Biochemist: The target is a DUF721 domain-containing protein from the Bacteroidota/Chlorobiota group.

Target sequence: MNNNAQSLKQILSQYLKERGLENIVKEVSVPEVWEQMIGDRAAKVTKIIRFDNRQLIVEVSSPVWRTELRLRSEDIRAKINKALEGEVVREIIIR

Starting minibinder: HVTAREVAAAYGAASREEQQEALAILREYVGYLKLLMAQRPERPEFPGLARELQRRYDELVRARDPEEGAGRFLAQLERVIAAIPQ

Modelled complex:
């Protein structure tokens, strides 16, 4: 009799890890964390176009906010990655 | 290396309590994957993949043959994983 059997939870967790799914939670959290970092007023004039290939692409409808968010973009990227405990966002592209 | 067959067999042999814990974990991943796919409207195949992933999860929740149900769900999960960038 095999006394070293893994639990269902352990087997499932290893399966998901081997397929790269342990990072999915960080990736789907990027839009929410971005909005937290820029604040409610900026969020009203921004639209996340997409996040893929570690690039966050954002469209900003206000010229004043677009300039401000470009100036802050590296600080925002660093804060997002710190909050998610990893290098999740490589680049923010403000349009 | 853990295969989908091994997970399905473990699910089928598990207690109801353990199955419920696994279903709660899988429900979260189904939700995250559907959200990820919804963020890519330029991928016309994603809505169908997301609907099928949800359907297989729902079938697993009520499956009369838990091992078979888990196998079908995991096959769809792997199709989704293959379709998204890693």

How does the binder sit?

Structural biologist: Every structure and binding outcome here is a computational prediction, not a measurement. The binder's second helix lies along the target's hydrophobic Leu8, Leu12, Leu16, Leu21, Ile24, Val25 and Val28. Its N-terminal region and fourth helix flank target Tyr15. Binder Glu78 and Arg40 form salt bridges with target Arg19 and Asp52, respectively.

Biochemist: In the first trial, which binds more strongly, L77F or the starting baseline?

Structural biologist: They are predicted to be equivalent. In the binder's fourth helix, leucine touches target Leu21, while phenylalanine also reaches Tyr15 and Leu16. That extra reach brings no evident gain, so the baseline stays.

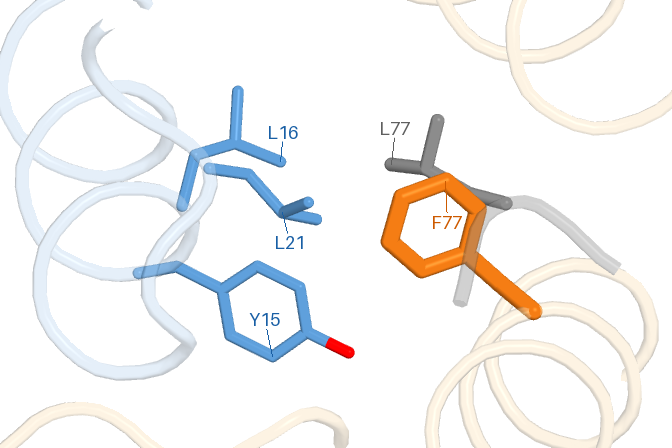
L77F beside Tyr15, Leu16 and Leu21, with the old side chain gray, the new one orange and target residues blue. The close-ups each come from a single predicted structure, whose polar contacts are dashed; a bond that most other predictions lack is treated as absent in the text.

Biochemist: Is binding worse or better with E18Q, L77F and E78D together?

Structural biologist: Neither, in the prediction. Binder position 18 only grazes target Leu8 either way, Phe77 again reaches further, and Asp78 keeps glutamate's bonds to target Tyr15 and Arg19. None is kept.

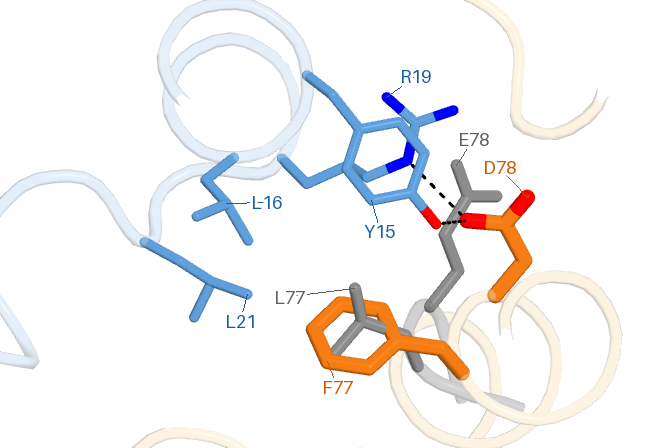
L77F and E78D with target Tyr15, Leu16, Arg19 and Leu21.

Biochemist: Do Y32L, L36I and Q39A make a better or worse binder?

Structural biologist: A comparable one, as modelled, so the baseline stands. Along the second helix, Leu32 retains only target Val25, Ile36 only Val28, and Ala39 gives up marginal contacts. Trimming these side chains seems tolerated.

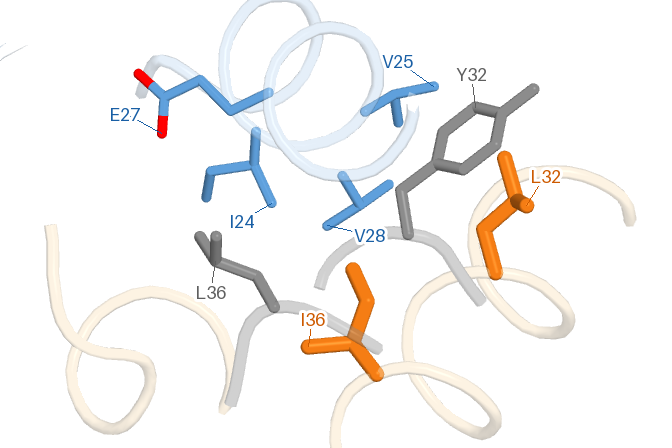
Y32L and L36I with target Ile24, Val25, Glu27 and Val28.

Biochemist: With E18Q, L36Y and L77F, does the binder become less sticky?

Structural biologist: No, it is predicted to become stickier, and all three enter the baseline. Tyr36 covers target Ile24 and Val28 as leucine did, but with a broader ring. Nearby, binder Leu35 gains target Val28, and Arg40 hydrogen-bonds to the backbone of target Phe51. Gln18 and Phe77 behave as before. L36Y is the new ingredient, but is never tried alone.

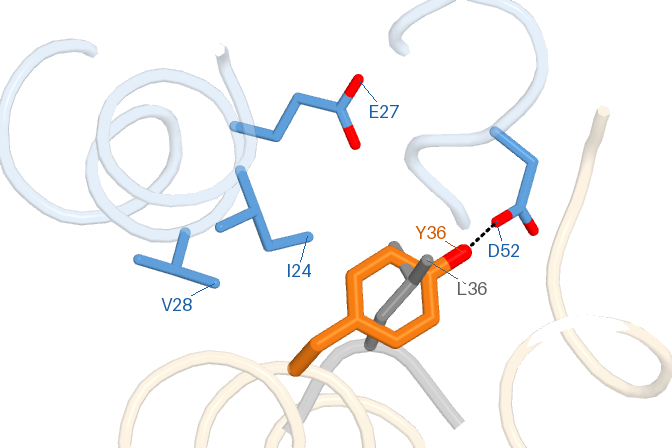
L36Y with target Ile24, Glu27, Val28 and Asp52.

Biochemist: How does E78K rank against that baseline?

Structural biologist: They look equivalent in the prediction, and Glu78 stays. Lysine loses the hydrogen bond to target Tyr15 and the salt bridge to Arg19, so those bonds appear dispensable here.

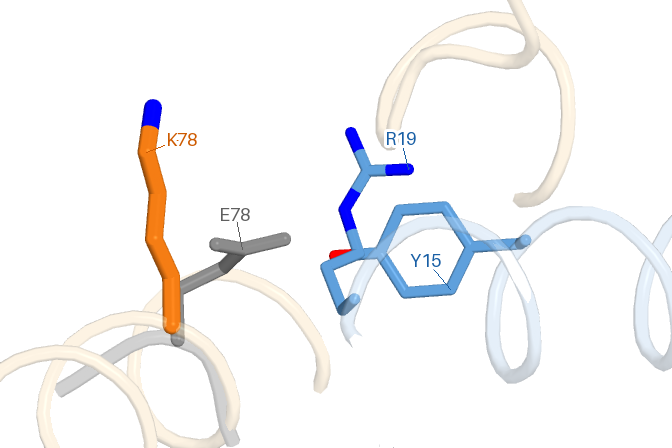
E78K with target Tyr15 and Arg19.

Biochemist: Is binding worse or better with Q39I?

Structural biologist: Predicted binding is worse, so Gln39 stays. Its amide hydrogen-bonds to the backbone of target Val28, whereas isoleucine merely rests against Pro31. Losing that bond may be the cost. The earlier alanine trial came out level, but its baseline lacked the bond.

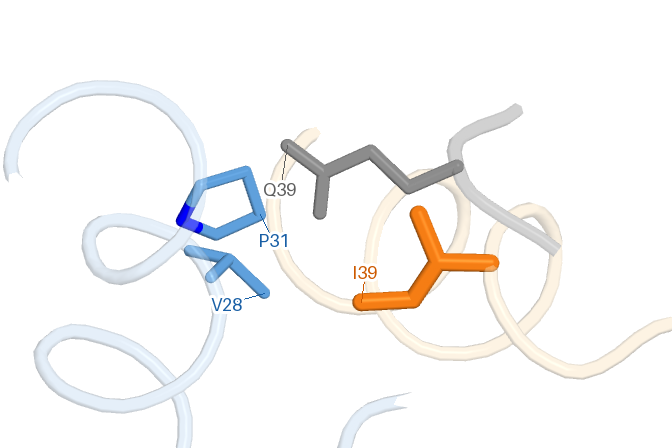
Q39I with target Val28 and Pro31.

Biochemist: Does Y29Q make a better or worse binder?

Structural biologist: A better one by prediction, and it joins the baseline. In the second helix, glutamine touches target Leu16 and Leu21 just as tyrosine did, while binder Leu33 now reaches Leu21. A slimmer side chain may let the helix settle, though the contacts don't clearly explain the gain.

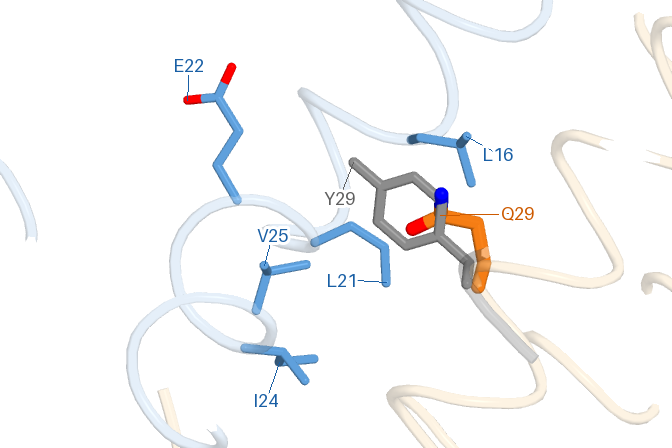
Y29Q with target Leu16, Leu21, Glu22, Ile24 and Val25.

Biochemist: Do L26R, L35Y and R40T make it less sticky?

Structural biologist: Yes, far less in the model, and they are dropped. Arg26 brings charge against the target's hydrophobic Leu12. Tyr35 leaves target Val28 for Pro31, Glu32 and Glu35. Thr40 loses arginine's bonds to target Phe51 and Asp52. The whole binder also moves, and no mutation can be singled out.

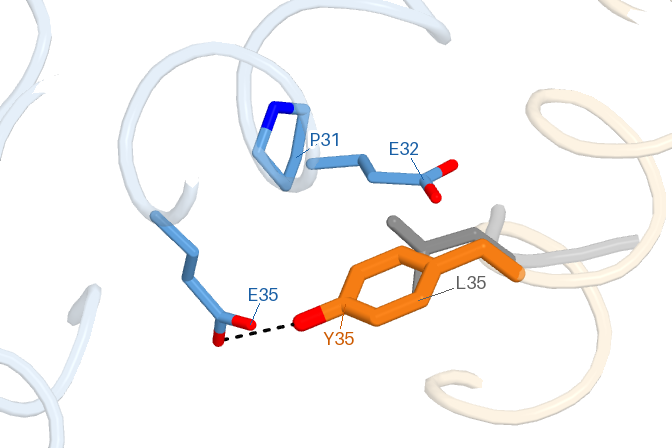
L35Y with target Pro31, Glu32 and Glu35, the old binder overlaid on the new pose.

Biochemist: Which binds more strongly, the baseline or a variant with A4L, A14L and L74I?

Structural biologist: The baseline, by a large predicted margin, so it stays. Binder Leu4 and Ile74 largely lose target Tyr15, as does Val7, while Leu14 meets target Asn4. Disturbed packing around Tyr15 is a plausible cause, though these mutations aren't separated.

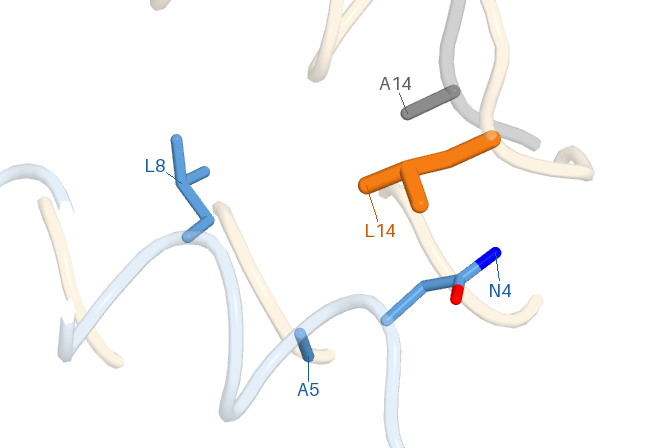
A14L with target Asn4, Ala5 and Leu8.

Biochemist: Is binding worse or better with H1M?

Structural biologist: It is predicted to be unchanged, and His1 stays. At the binder's tip, a backbone hydrogen bond with target Glu18 gives way to simple packing, apparently an even trade.

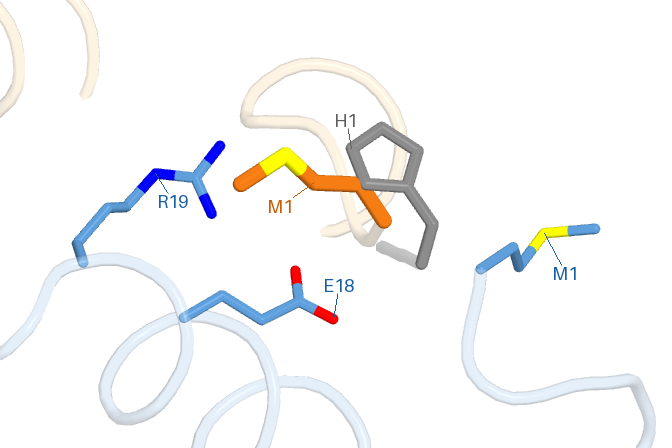
H1M with target Met1, Glu18 and Arg19.

Biochemist: Does E42Y give a better or worse binder?

Structural biologist: A better one, as computed, and it enters the baseline. In the loop after the second helix, Glu42 sits near the target's equally negative Asp52. Tyrosine lies against target Arg50 and Asp52, and hydrogen-bonds to Asp52 and the Phe51 backbone. It probably both relieves repulsion and adds grip.

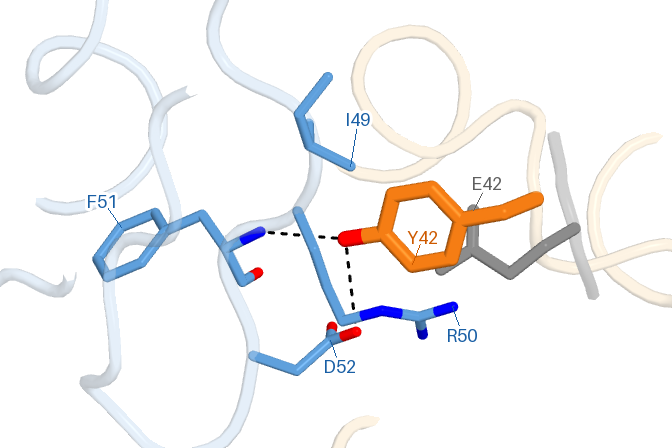
E42Y with target Ile49, Arg50, Phe51 and Asp52.

Biochemist: With Q39S, Y42R and I84F, is it less sticky?

Structural biologist: Yes, far less by prediction, so none is kept. Ser39 loses target Val28 and Pro31, and Arg42 loses tyrosine's whole hold on the target strand. Phe84, near the binder's end, gains firmer contact with target Ile24. The losses probably outweigh that gain, but their shares are unknown.

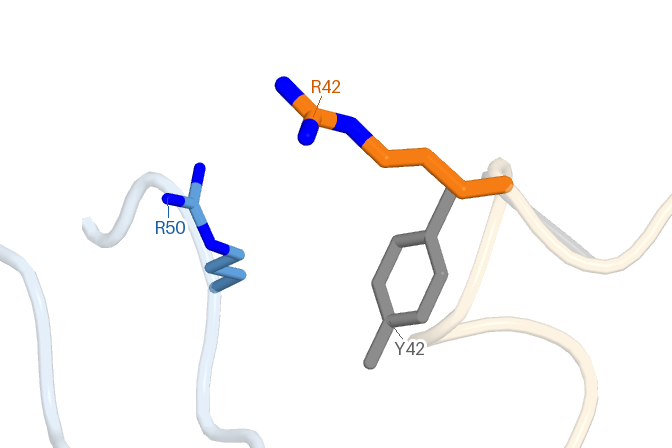
Y42R with target Arg50, the old binder overlaid on the new pose.

Biochemist: How does L74F rank against the baseline?

Structural biologist: Their predicted binding is equivalent, so Leu74 stays. Phenylalanine keeps target Tyr15 and adds Leu12, but binder Ala4 loses Tyr15. The ring seems to fit without helping.

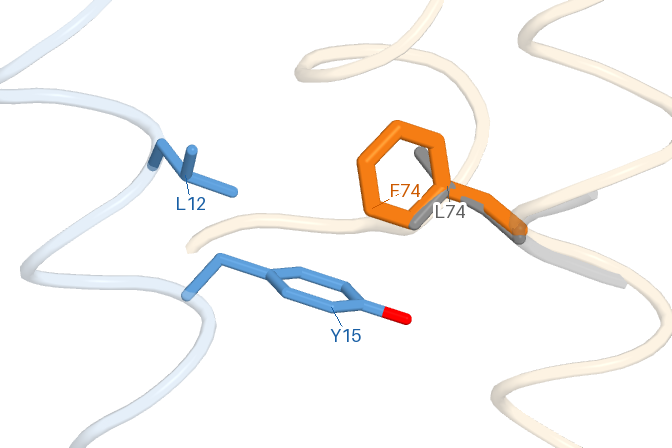
L74F with target Leu12 and Tyr15.

Biochemist: Is binding worse or better with L33W?

Structural biologist: Neither, as modelled, and Leu33 stays. Tryptophan meets the same target residues, Leu21 and Ile24, suggesting leucine already covers this patch adequately.

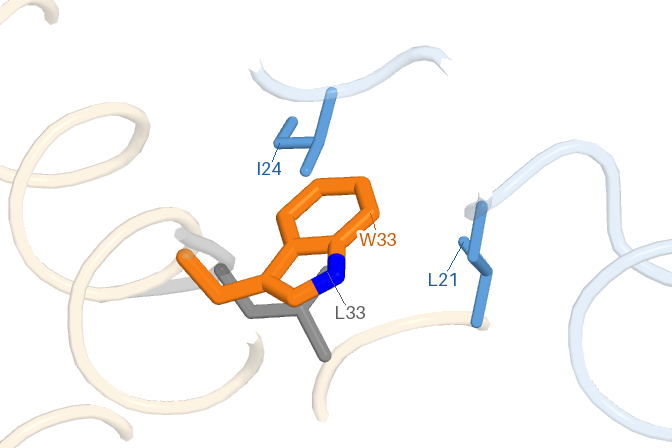
L33W with target Leu21 and Ile24.

Biochemist: Does E78D alone make a better or worse binder?

Structural biologist: A worse one in the prediction, so Glu78 stays. The shorter aspartate keeps the bonds to target Tyr15 and Arg19, yet binder Ala4 loses Tyr15, and Tyr42 loses target Arg50 and Phe51. Local contacts don't explain this, since lysine, and aspartate in combination, were tolerated on earlier baselines.

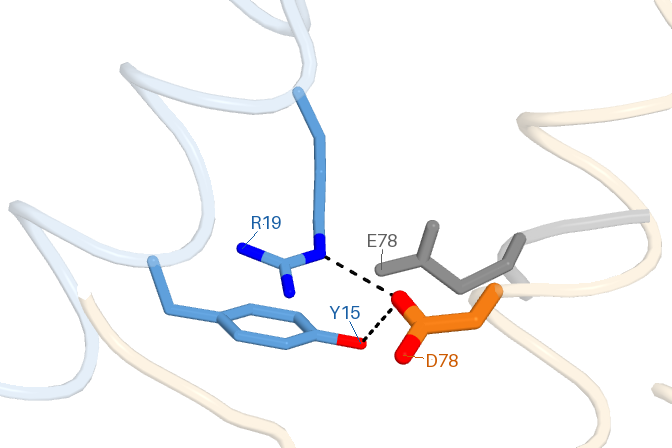
E78D with target Tyr15 and Arg19.

Biochemist: Does A13V make it less sticky?

Structural biologist: No, it is predicted to be equally sticky, and Ala13 stays. At this first-helix position, neither side chain consistently reaches the target.

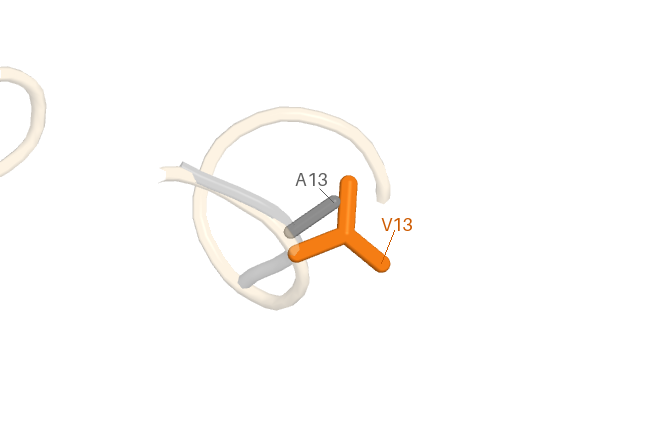
A13V, with no target residue close enough to draw.

Biochemist: Which binds more strongly, L33F or the baseline?

Structural biologist: Neither, according to the model, so Leu33 remains. Phenylalanine, like leucine and tryptophan, touches target Leu21 and Ile24, and extra bulk again seems unrewarded.

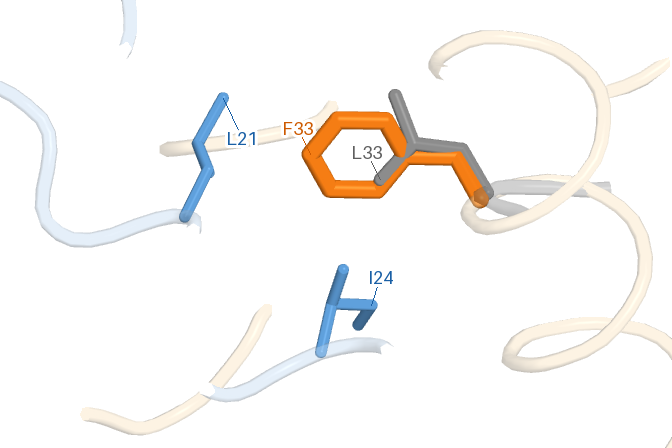
L33F with target Leu21 and Ile24.

Biochemist: Which design is best overall?

Structural biologist: The one carrying E18Q, Y29Q, L36Y, E42Y and L77F. It is predicted to bind far better than the start, with a confidently modelled interface.

Final sequence: HVTAREVAAAYGAASREQQQEALAILREQVGYLKLYMAQRPYRPEFPGLARELQRRYDELVRARDPEEGAGRFLAQFERVIAAIPQ

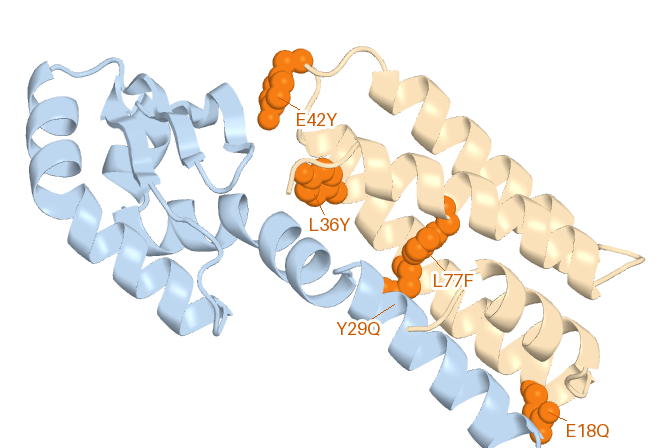
The final complex, target pale blue and binder pale orange, with side chains that differ from the start as orange spheres.

Biochemist: What does this target want from a binder?

Structural biologist: The predictions favor hydrophobic cover along its helical surface: binder Ile25 and Leu26 on target Leu12, Leu33 on Leu21 and Ile24, and Leu35 and Tyr36 on Val28. Binder Ala4, Val7, Leu74 and Phe77 surround target Tyr15. Bigger is not automatically better: rings at binder positions 33, 74 and 77 bring no gain alone, and glutamine beats tyrosine at 29.

At the far end, they favor side chains that hydrogen-bond: binder Gln39 to the backbone of target Val28, and Arg40 and Tyr42 to target Phe51 and Asp52. They argue against glutamate at binder position 42, isoleucine at 39 and, in the final setting, aspartate at 78. They also warn against combinations that loosen the packing around target Tyr15 or give up the hold on Phe51 and Asp52.